# Nanobody substitutions against Paramecium inosine triphosphate pyrophosphatase

The target is inosine triphosphate pyrophosphatase from Paramecium.

Target sequence: MRKVIYLYTKLAPKKHTIILCTGNKNKLKEFIQIMGDQFHIDSEPVDLPELQGPPLQIAKEKALLAYEKMGKACVTEDTSLCFNALNGMPGPYVKWFLDAAGPEGLSKMLDGFEDKTGYAQCILSYMGPELKEPLQFVGQTQGVIVRPRGPRNFGWDPIFQPDGYTDTYAEMDKDVKNKISHRLKAIQKFIDHFLVN

Starting nanobody, numbered sequentially along the chain: EVQLVESGGGVVQPGGSLRLSCVASRIIVSLRYMAWYRQTPGNQRDWLATINALGETNYADSVKGRFTVSRDNAKNTVYLQMNSLRPEDTALYYCRDSWYGYWGQGTLVTVSS

In silico complex, binder last:
């Protein structure tokens, strides 16, 4: 099985199919933009609970639940925005903060702290019938938290300014963002695992 | 599947008012960060206004003081009240769920004498 898969991939670069378990159109759009034509992407929204815990544990449990509901190999994606002054919070709970207070309120959480640094994190979790536990691929992009700038097209993008740039994610050209983002970095690790190895 | 349906557009004279509606299905607008945009032909969609779950609102400078976003939770509807309309407000108007990325189909507003 393993040798046949490697040989097939190496000799005939056929697109593998990925089922991404998401109802989030923003995540799906970025995932497709980053993957290009390396994979064939199907998506399926799966109703999953909002879990508590460390980010890797949350991502692991969501992948197991998605696999149980799907009955076949699939990928889940977990996004965090992590403030260093708050020891990684809001982390995986960032959606709740954004819904409640918007990027405006979220950026103000650091007003009492001198350290404005943080990181965006993407965890891709693959679960398939060959595995006892999900494989997890983590991508991070370092930056600073600022008052919102740019379009409110995607969540907290207006408040995250990656290191080395003067633009927030929201102000960036999407092609530029997708070449340096936390999502790209997680996806590249996923690609390296499944297409190279 | 989430759907957002805008309505209430039309033709109005400068200085006039319109109220746009955005009815949502399969999301609860009172729990979401919702936004209004507009688009003129050949241009990208411009952000106008937002309302968060706490009811706090924010506006782009171009519409601040003239436009008001609100919602009716019982009708699962977000509104954009547009006052003191100008010819440059002529555009296709959209509502959007910013986290999940759903767009409506848009409603046309034309401001002309």
């Amino acid at each position: 099985m393993r040798k046949v898969i490697y040989l097939y991939t190496k000799l005939a670069p056929k697109k593998h199919t990925i089922i991404l378990c998401t109802g989030n159109k923003n995540k799906l759009k970025e995932f497709i933009q980053i993957m290009g034509d390396q994979f064939h992407i199907d998506s399926e929204p799966v109703d999953l609970p909002e879990l508590q815990g460390p980010p890797l544990q949350i991502a692991k449990e969501k992948a197991l639940l998605a696999y149980e509901k799907m009955g076949k190999a699939c990928v889940t994606e977990d996004t965090s925005l992590c403030f260093n002054a708050l020891n990684g919070m809001p982390g995986p709970y960032v959606k709740w903060f954004l819904d409640a207070a918007g990027p405006e309120g979220l950026s103000k959480m650091l007003d009492g702290f001198e350290d404005k640094t943080g990181y965006a994190q993407c965890i891709l979790s693959y679960m398939g019938p060959e595995l006892k536990e999900p494989l997890q691929f983590v991508g991070q992009t370092q930056g600073v938290i600022v008052r919102p700038r740019g379009p409110r097209n995607f969540g907290w993008d207006p408040i995250f300014q990656p290191d080395g740039y003067t633009d927030t994610y929201a102000e960036m050209d999407k092609d530029v963002k997708n070449k340096i983002s936390h999502r790209l970095k997680a996806i590249q690790k996923f690609i390296d695992h499944f297409l190279v190895n | 599947e989430v759907q957002l349906v805008e309505s209430g557009g039309g033709v109005v004279q400068p200085g006039g008012s319109l109220r746009l509606s955005c009815v949502a299905s399969r999301i609860i607008v009172s729990l979401r960060y919702m936004a209004w945009y507009r688009q003129t032909p050949g241009n990208q969609r411009d952000w106008l206004a937002t309302i968060n779950a706490l009811g706090e609102t924010n506006y782009a400078d171009s519409v601040k003081g003239r436009f008001t976003v609100s919602r009716d939770n019982a009708k699962n509807t977000v509104y954009l009240q547009m006052n003191s309309l100008r010819p440059e407000d002529t555009a296709l108007y959209y509502c959007r769920d910013s986290w999940y990325g759903y767009w409506g189909q848009g409603t046309l507003v034309t401001v002309s004498s």

All structures and binding outcomes described here are computed predictions, not measurements.

## The CDR loops around the target's N24, K95 and A101

Design 1, R32F+Y100D, is inferior by the score to the starting nanobody, which remains the template. In the template, binder R32 in CDR1 lies near the like charge of target K95. Binder Y100 in CDR3 rests against target N24 and K95 and forms a backbone-to-backbone hydrogen bond with K25. Removing a repulsion might be expected to help, but the variant cannot be placed reliably on the target, so its contacts offer no explanation.

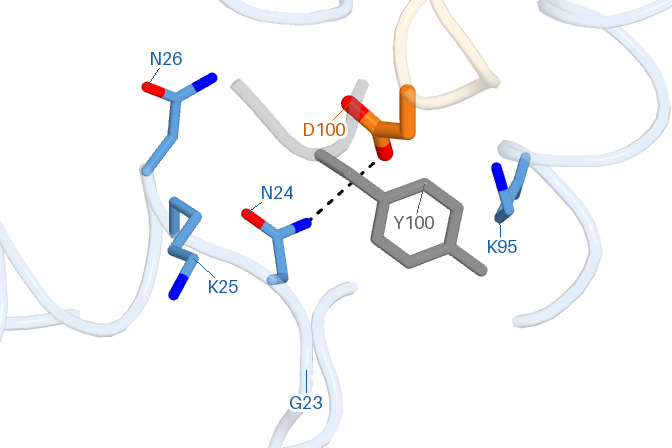
Y100D near target N24, K25 and K95, with the old side chain in gray, the new one in orange and target residues in blue. Dashes in these pictures mark polar contacts in a single prediction; the text goes by what most predictions agree on, which may be fewer bonds.

Design 2 combines E56N+Y100D and is also inferior by the score. Binder E56 in CDR2 only grazes target A101 in the template, and asparagine would offer a neutral hydrogen-bond donor there. The binding mode is again uncertain, and the template is unchanged.

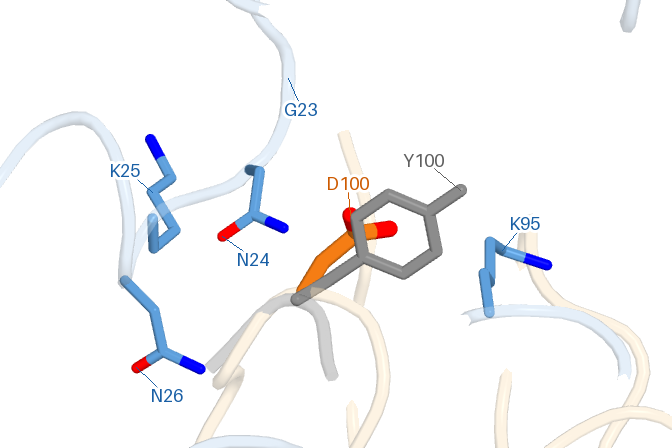
Y100D laid onto the template's pose, beside target G23 to N26 and K95.

With N52A+E56N+Y100D, design 3 is far superior by the score and becomes the template. Binder N52 in CDR2 had touched target A100 and A101 and hydrogen-bonded to the A101 backbone. A52 simply packs against A101, while binder N56 now supplies a bond to that backbone. Binder D100 gives up the tyrosine's packing but keeps the main-chain bond to target K25, and binder W99 gains contact with target W156.

Only N52A separates this design from design 2, so it is decisive in this background. The smaller side chain may let CDR2 settle closer and leave the A101 backbone free for N56.

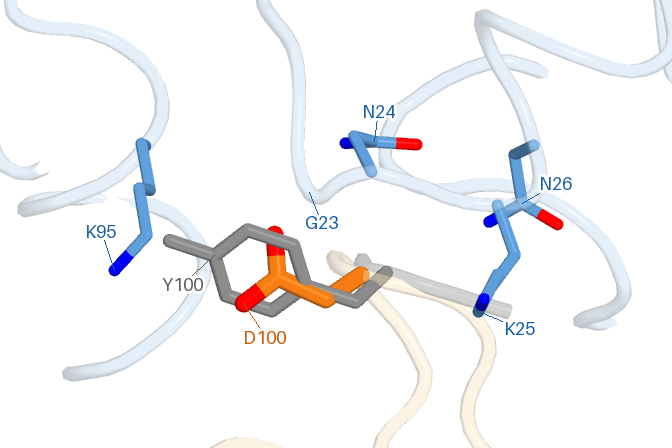
Y100D beside target G23, N24, K25, N26 and K95.

## CDR1 and CDR2 along the target's K95 to E104

Y33R+L54E makes design 4 far inferior by the score. In the template, binder Y33 in CDR1 lies against target G102 and P103 and hydrogen-bonds to E104 and, through its backbone, to D99. Binder L54 in CDR2 covers target A100 and A101 and bonds backbone to backbone with A100. No dependable pose emerges for the variant. Charged side chains probably suit this surface of alanine, glycine and proline poorly.

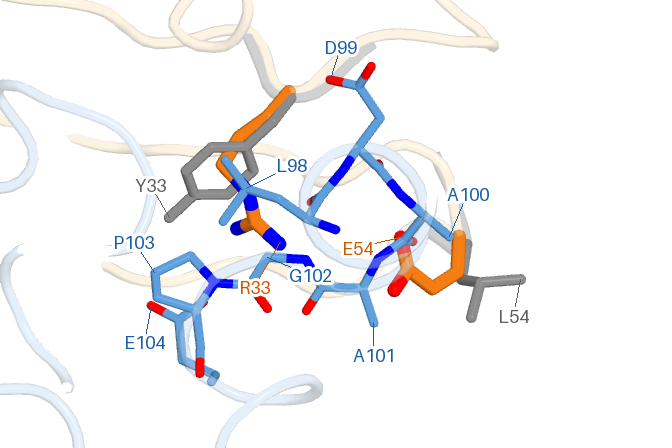
Y33R+L54E laid onto the template's pose along target L98 to E104.

Design 5 carries L31Y+R32K in CDR1 and is far superior by the score, replacing the template. Binder position 31 only brushes target D99, whether leucine or tyrosine. Binder K32 remains near target K95, as arginine did, but now packs against D99 and forms a salt bridge with it. The neighbouring binder Y33 also gains packing on target L98 and D99. The new ion pair plausibly offsets the nearby repulsion, although the two substitutions are not tested separately.

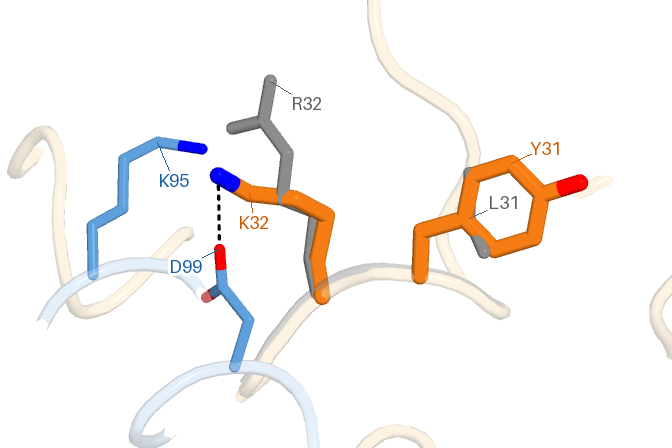
L31Y+R32K with target K95 and D99.

Design 6, Y31F+Y33F+T50F, is far inferior by the score. Both CDR1 tyrosines lose their hydroxyl groups, and a bulky ring replaces binder T50 in CDR2, which packs against target R152. Crowding near R152 is one possible cause, but the modelled complex is too uncertain to show it.

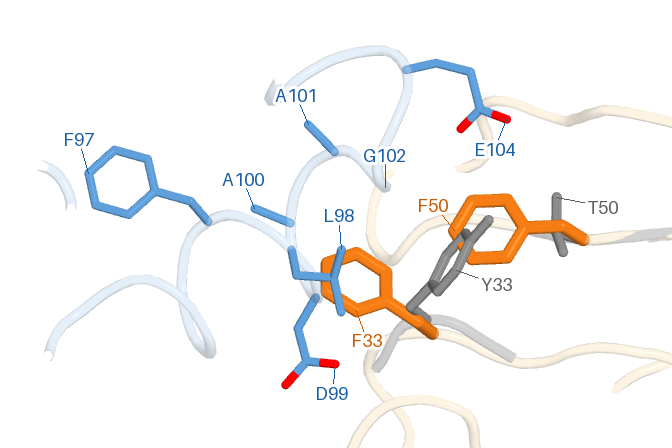
Y33F+T50F laid onto the template's pose near target F97 to G102 and E104.

The score places design 7, Y33G+L54V+Y102N, far below the template. In the template, binder Y33 spans target L98, D99, G102 and P103, and binder L54 covers the two alanines. Binder Y102 in CDR3 packs against target K25 and bonds to the G23 backbone. All three side chains shrink, which probably removes too much contact surface, and no reliable pose is found.

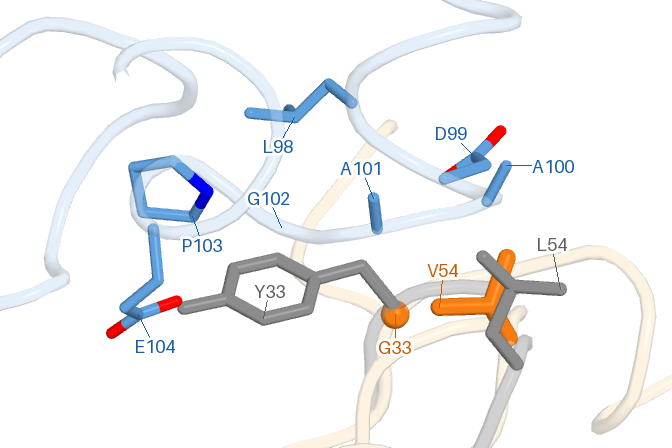
Y33G+L54V laid onto the template's pose beside target L98 to E104.

## CDR3 and CDR2 around the target's G23 to N26 and R152 to W156

Design 8 introduces K32P+L54V+R96K and proves far inferior by the score. Binder R96 in CDR3 links two target segments in the template, hydrogen-bonding to N26 and to the N153 backbone. Lysine keeps the charge but lacks the branched guanidinium group suited to such bridging. Proline at binder position 32 cannot form the salt bridge to target D99, and valine shortens position 54. With the placement unresolved, any of these could contribute.

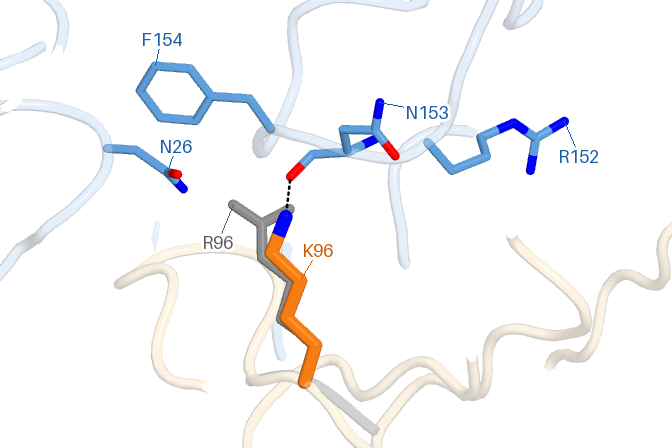
R96K near target N26, R152, N153 and F154.

S98R+Y102R leaves design 9 far inferior by the score. The backbone bond from binder S98 in CDR3 to target N26 disappears, and R98 makes only glancing contact with target K95 and D99. Binder R102 finds no lasting partner in place of the tyrosine's contacts with target G23 and K25. Packing by binder K32, Y33 and T50 is lost or reduced as well. Two long, positive side chains are probably hard to accommodate near the target's lysines.

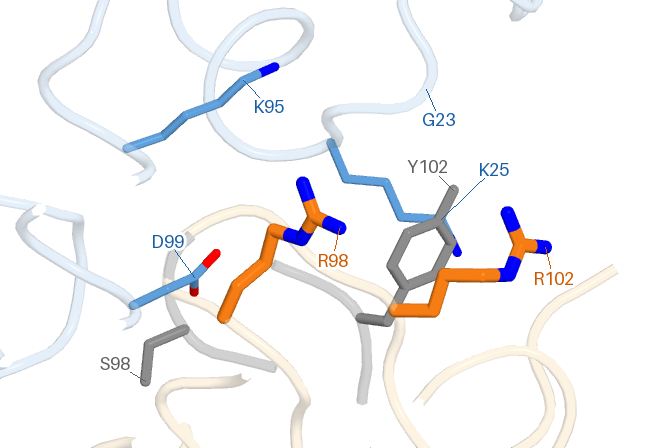
S98R+Y102R with target G23, K25, K95 and D99.

Design 10, A53I+W99F, is likewise far inferior by the score. In the template, binder W99 in CDR3 packs against target V94, K95, L98 and W156, while its backbone bonds to N24 and N26. Binder A53 in CDR2 sits against target A100 and forms main-chain bonds with D99 and A100. Phenylalanine may underfill the first site and isoleucine may crowd the second, but there is no trustworthy pose to check.

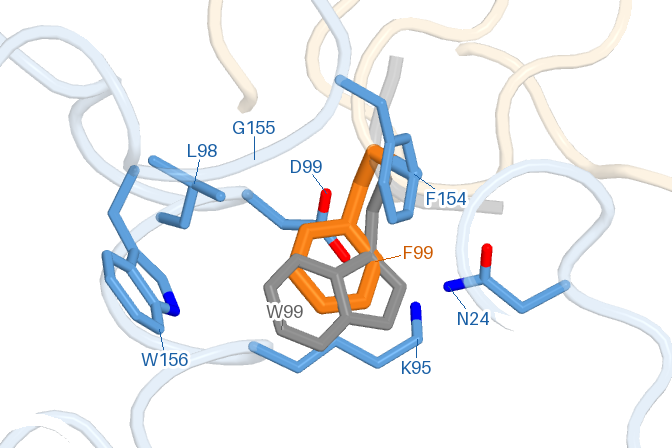
W99F among target N24, K95, L98, D99 and F154 to W156.

For design 11, Y33F+T50A+N56F, the result is far inferior by the score. Alanine offers target R152 less surface than binder T50 does, and phenylalanine cannot reproduce the side-chain bond from binder N56 to the target A101 backbone. As in design 6, which shares Y33F, the binding mode is unclear, and neither design isolates the tyrosine's hydroxyl.

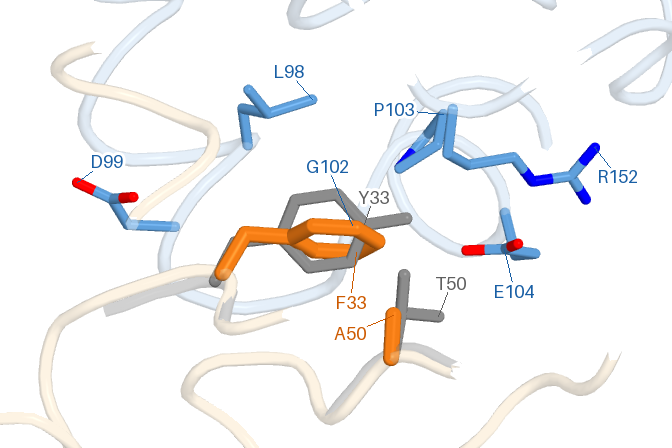
Y33F+T50A laid onto the template's pose near target L98, D99, G102 to E104 and R152.

## The contacts from the target's K25 across to A100 and R152

Design 12 makes Y31I+L54Y+Y102F and is far inferior by the score. Binder position 31 stays marginal. Binder Y54 keeps its packing and backbone bond with target A100 but no longer packs on A101. Binder F102 still rests on target K25 but, lacking a hydroxyl, loses the bond to G23. Elsewhere, binder W99 loses target V94, while framework Y37 gains a bond to target N153. These modest changes may not fully explain so large a drop.

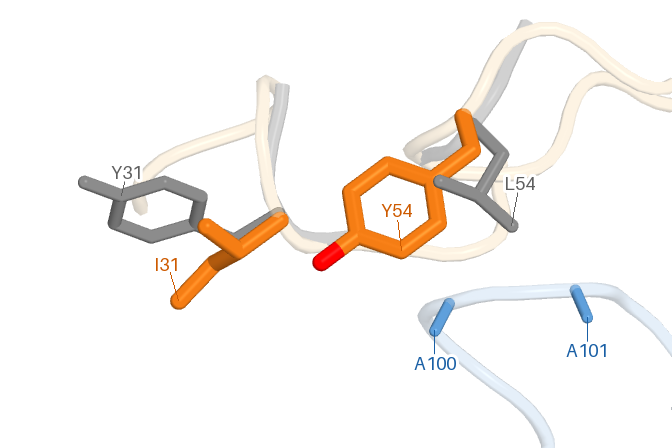
Y31I+L54Y, with target A100 and A101.

Y33M+T50D+Y102P, in design 13, is inferior by the score. Binder D50 replaces simple packing on target R152 with a salt bridge, and binder D100 gains another with target K95. However, binder M33 misses target L98, and P102 has no persistent target contact. Hydrogen bonds from binder R96 and S98 to target N26 vanish, as does that from W99 to target N24. The loosening of CDR3, perhaps caused by proline, appears to outweigh the new ion pairs.

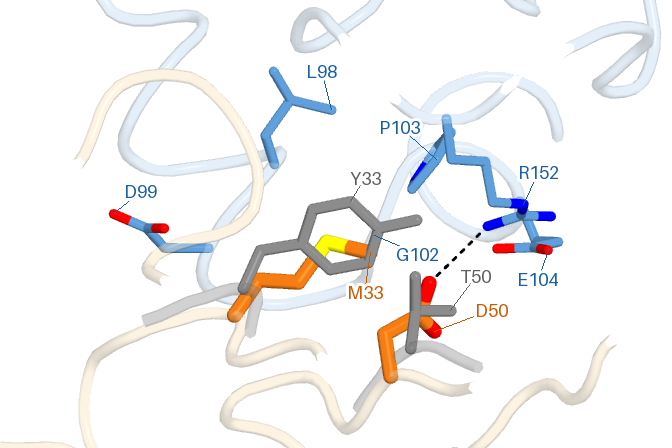
Y33M+T50D with target L98, D99, G102 to E104 and R152.

Design 14, T50D+S98N, is superior by the score and becomes the template. Binder D50 again pairs with target R152, this time with CDR3 still anchored. Binder N98 keeps the serine's backbone bond to target N26, and its amide adds bonds to the backbones of R152 and G155. Binder W99 trades contact with target V94 for F154 and G155, while binder N58 loses packing on target E104. Both substitutions engage the same target loop, one through charge and one through its main chain, and either or both could account for the gain.

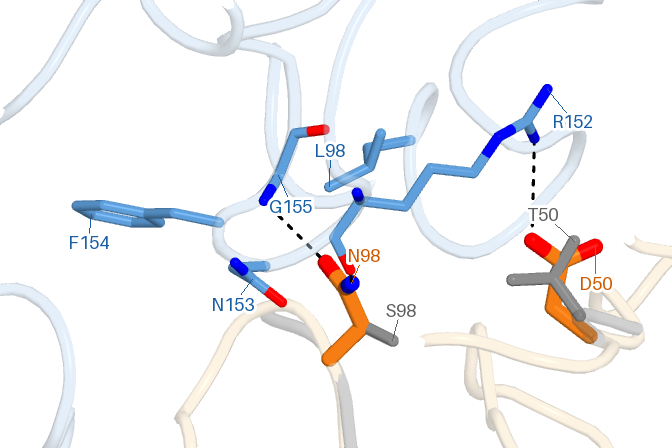
T50D+S98N beside target L98 and R152 to G155.

With Y33H+Y102S, design 15 is inferior by the score. Binder H33 retains most of the tyrosine's contacts but, like methionine, misses target L98. Binder S102 scarcely reaches target K25 and loses the G23 bond. Binder N98 also loses its bonds to target R152 and G155, and binder D50 comes near the like charge of target E104. The smaller side chains seem to weaken the fit well beyond their own positions.

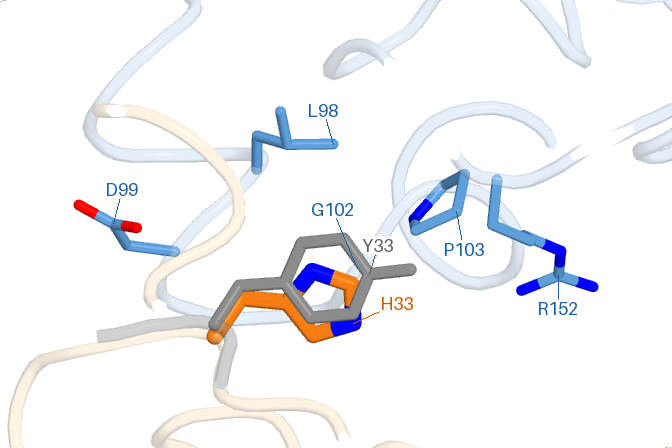
Y33H with target L98, D99, G102, P103 and R152.

Design 16, K32H+D100W, is far inferior by the score. Binder H32 still touches target D99, but a hydrogen bond replaces the salt bridge. Binder D100 had bonded to target N24 and the K25 backbone, whereas W100 makes no stable contact. The nanobody shifts on the target, and binder R96 and N98 lose their bonds to target N26. Tryptophan may be too bulky here, though the weaker charge pairing could also contribute.

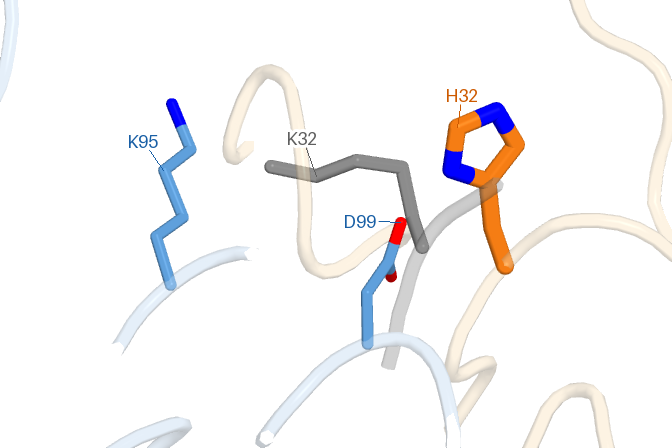
K32H beside target K95 and D99.

## The whole interface

Design 14 is the best overall. It carries L31Y+R32K+T50D+N52A+E56N+S98N+Y100D, is far superior by the score to the starting nanobody, and has a confidently predicted interface.

Final sequence: EVQLVESGGGVVQPGGSLRLSCVASRIIVSYKYMAWYRQTPGNQRDWLADIAALGNTNYADSVKGRFTVSRDNAKNTVYLQMNSLRPEDTALYYCRDNWDGYWGQGTLVTVSS

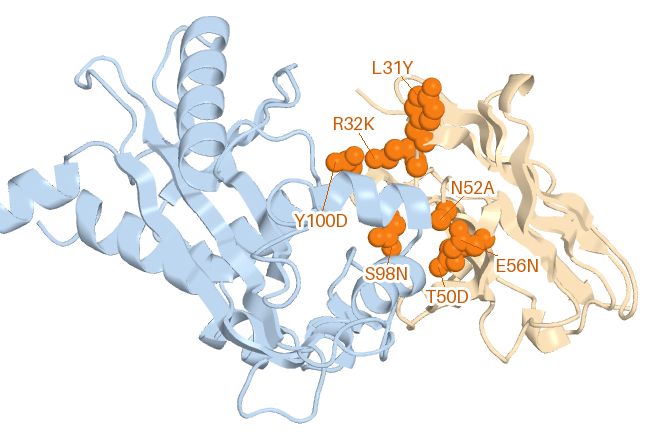
The final complex, with the target in pale blue, the binder in pale orange and side chains that differ from the start as orange spheres.

Along the target's L98 to P103 stretch, the predictions favor close packing and backbone hydrogen bonds. The binder provides these with an aromatic Y33, small A52 and A53, an aliphatic L54 and the amide of N56. Complementary charges are favored at two points, with binder K32 facing target D99 and binder D50 facing target R152, which also rests against framework W47.

In CDR3, the predictions favor a large aromatic W99 against target K95, L98 and F154 to W156. Around it, binder R96 and N98 link target N26 to the R152 loop, while binder D100 and Y102 hold target G23 to K25.

The predictions disfavor designs that replace binder Y33, L54 or Y102, give up the lysine at 32, or put bulky side chains at 50, 53 or 98, or tryptophan at 100. Because these substitutions come in combinations, the individual preferences are inferences. A new salt bridge appears worthwhile only when the CDR3 hydrogen bonds to target N24 and N26 are preserved.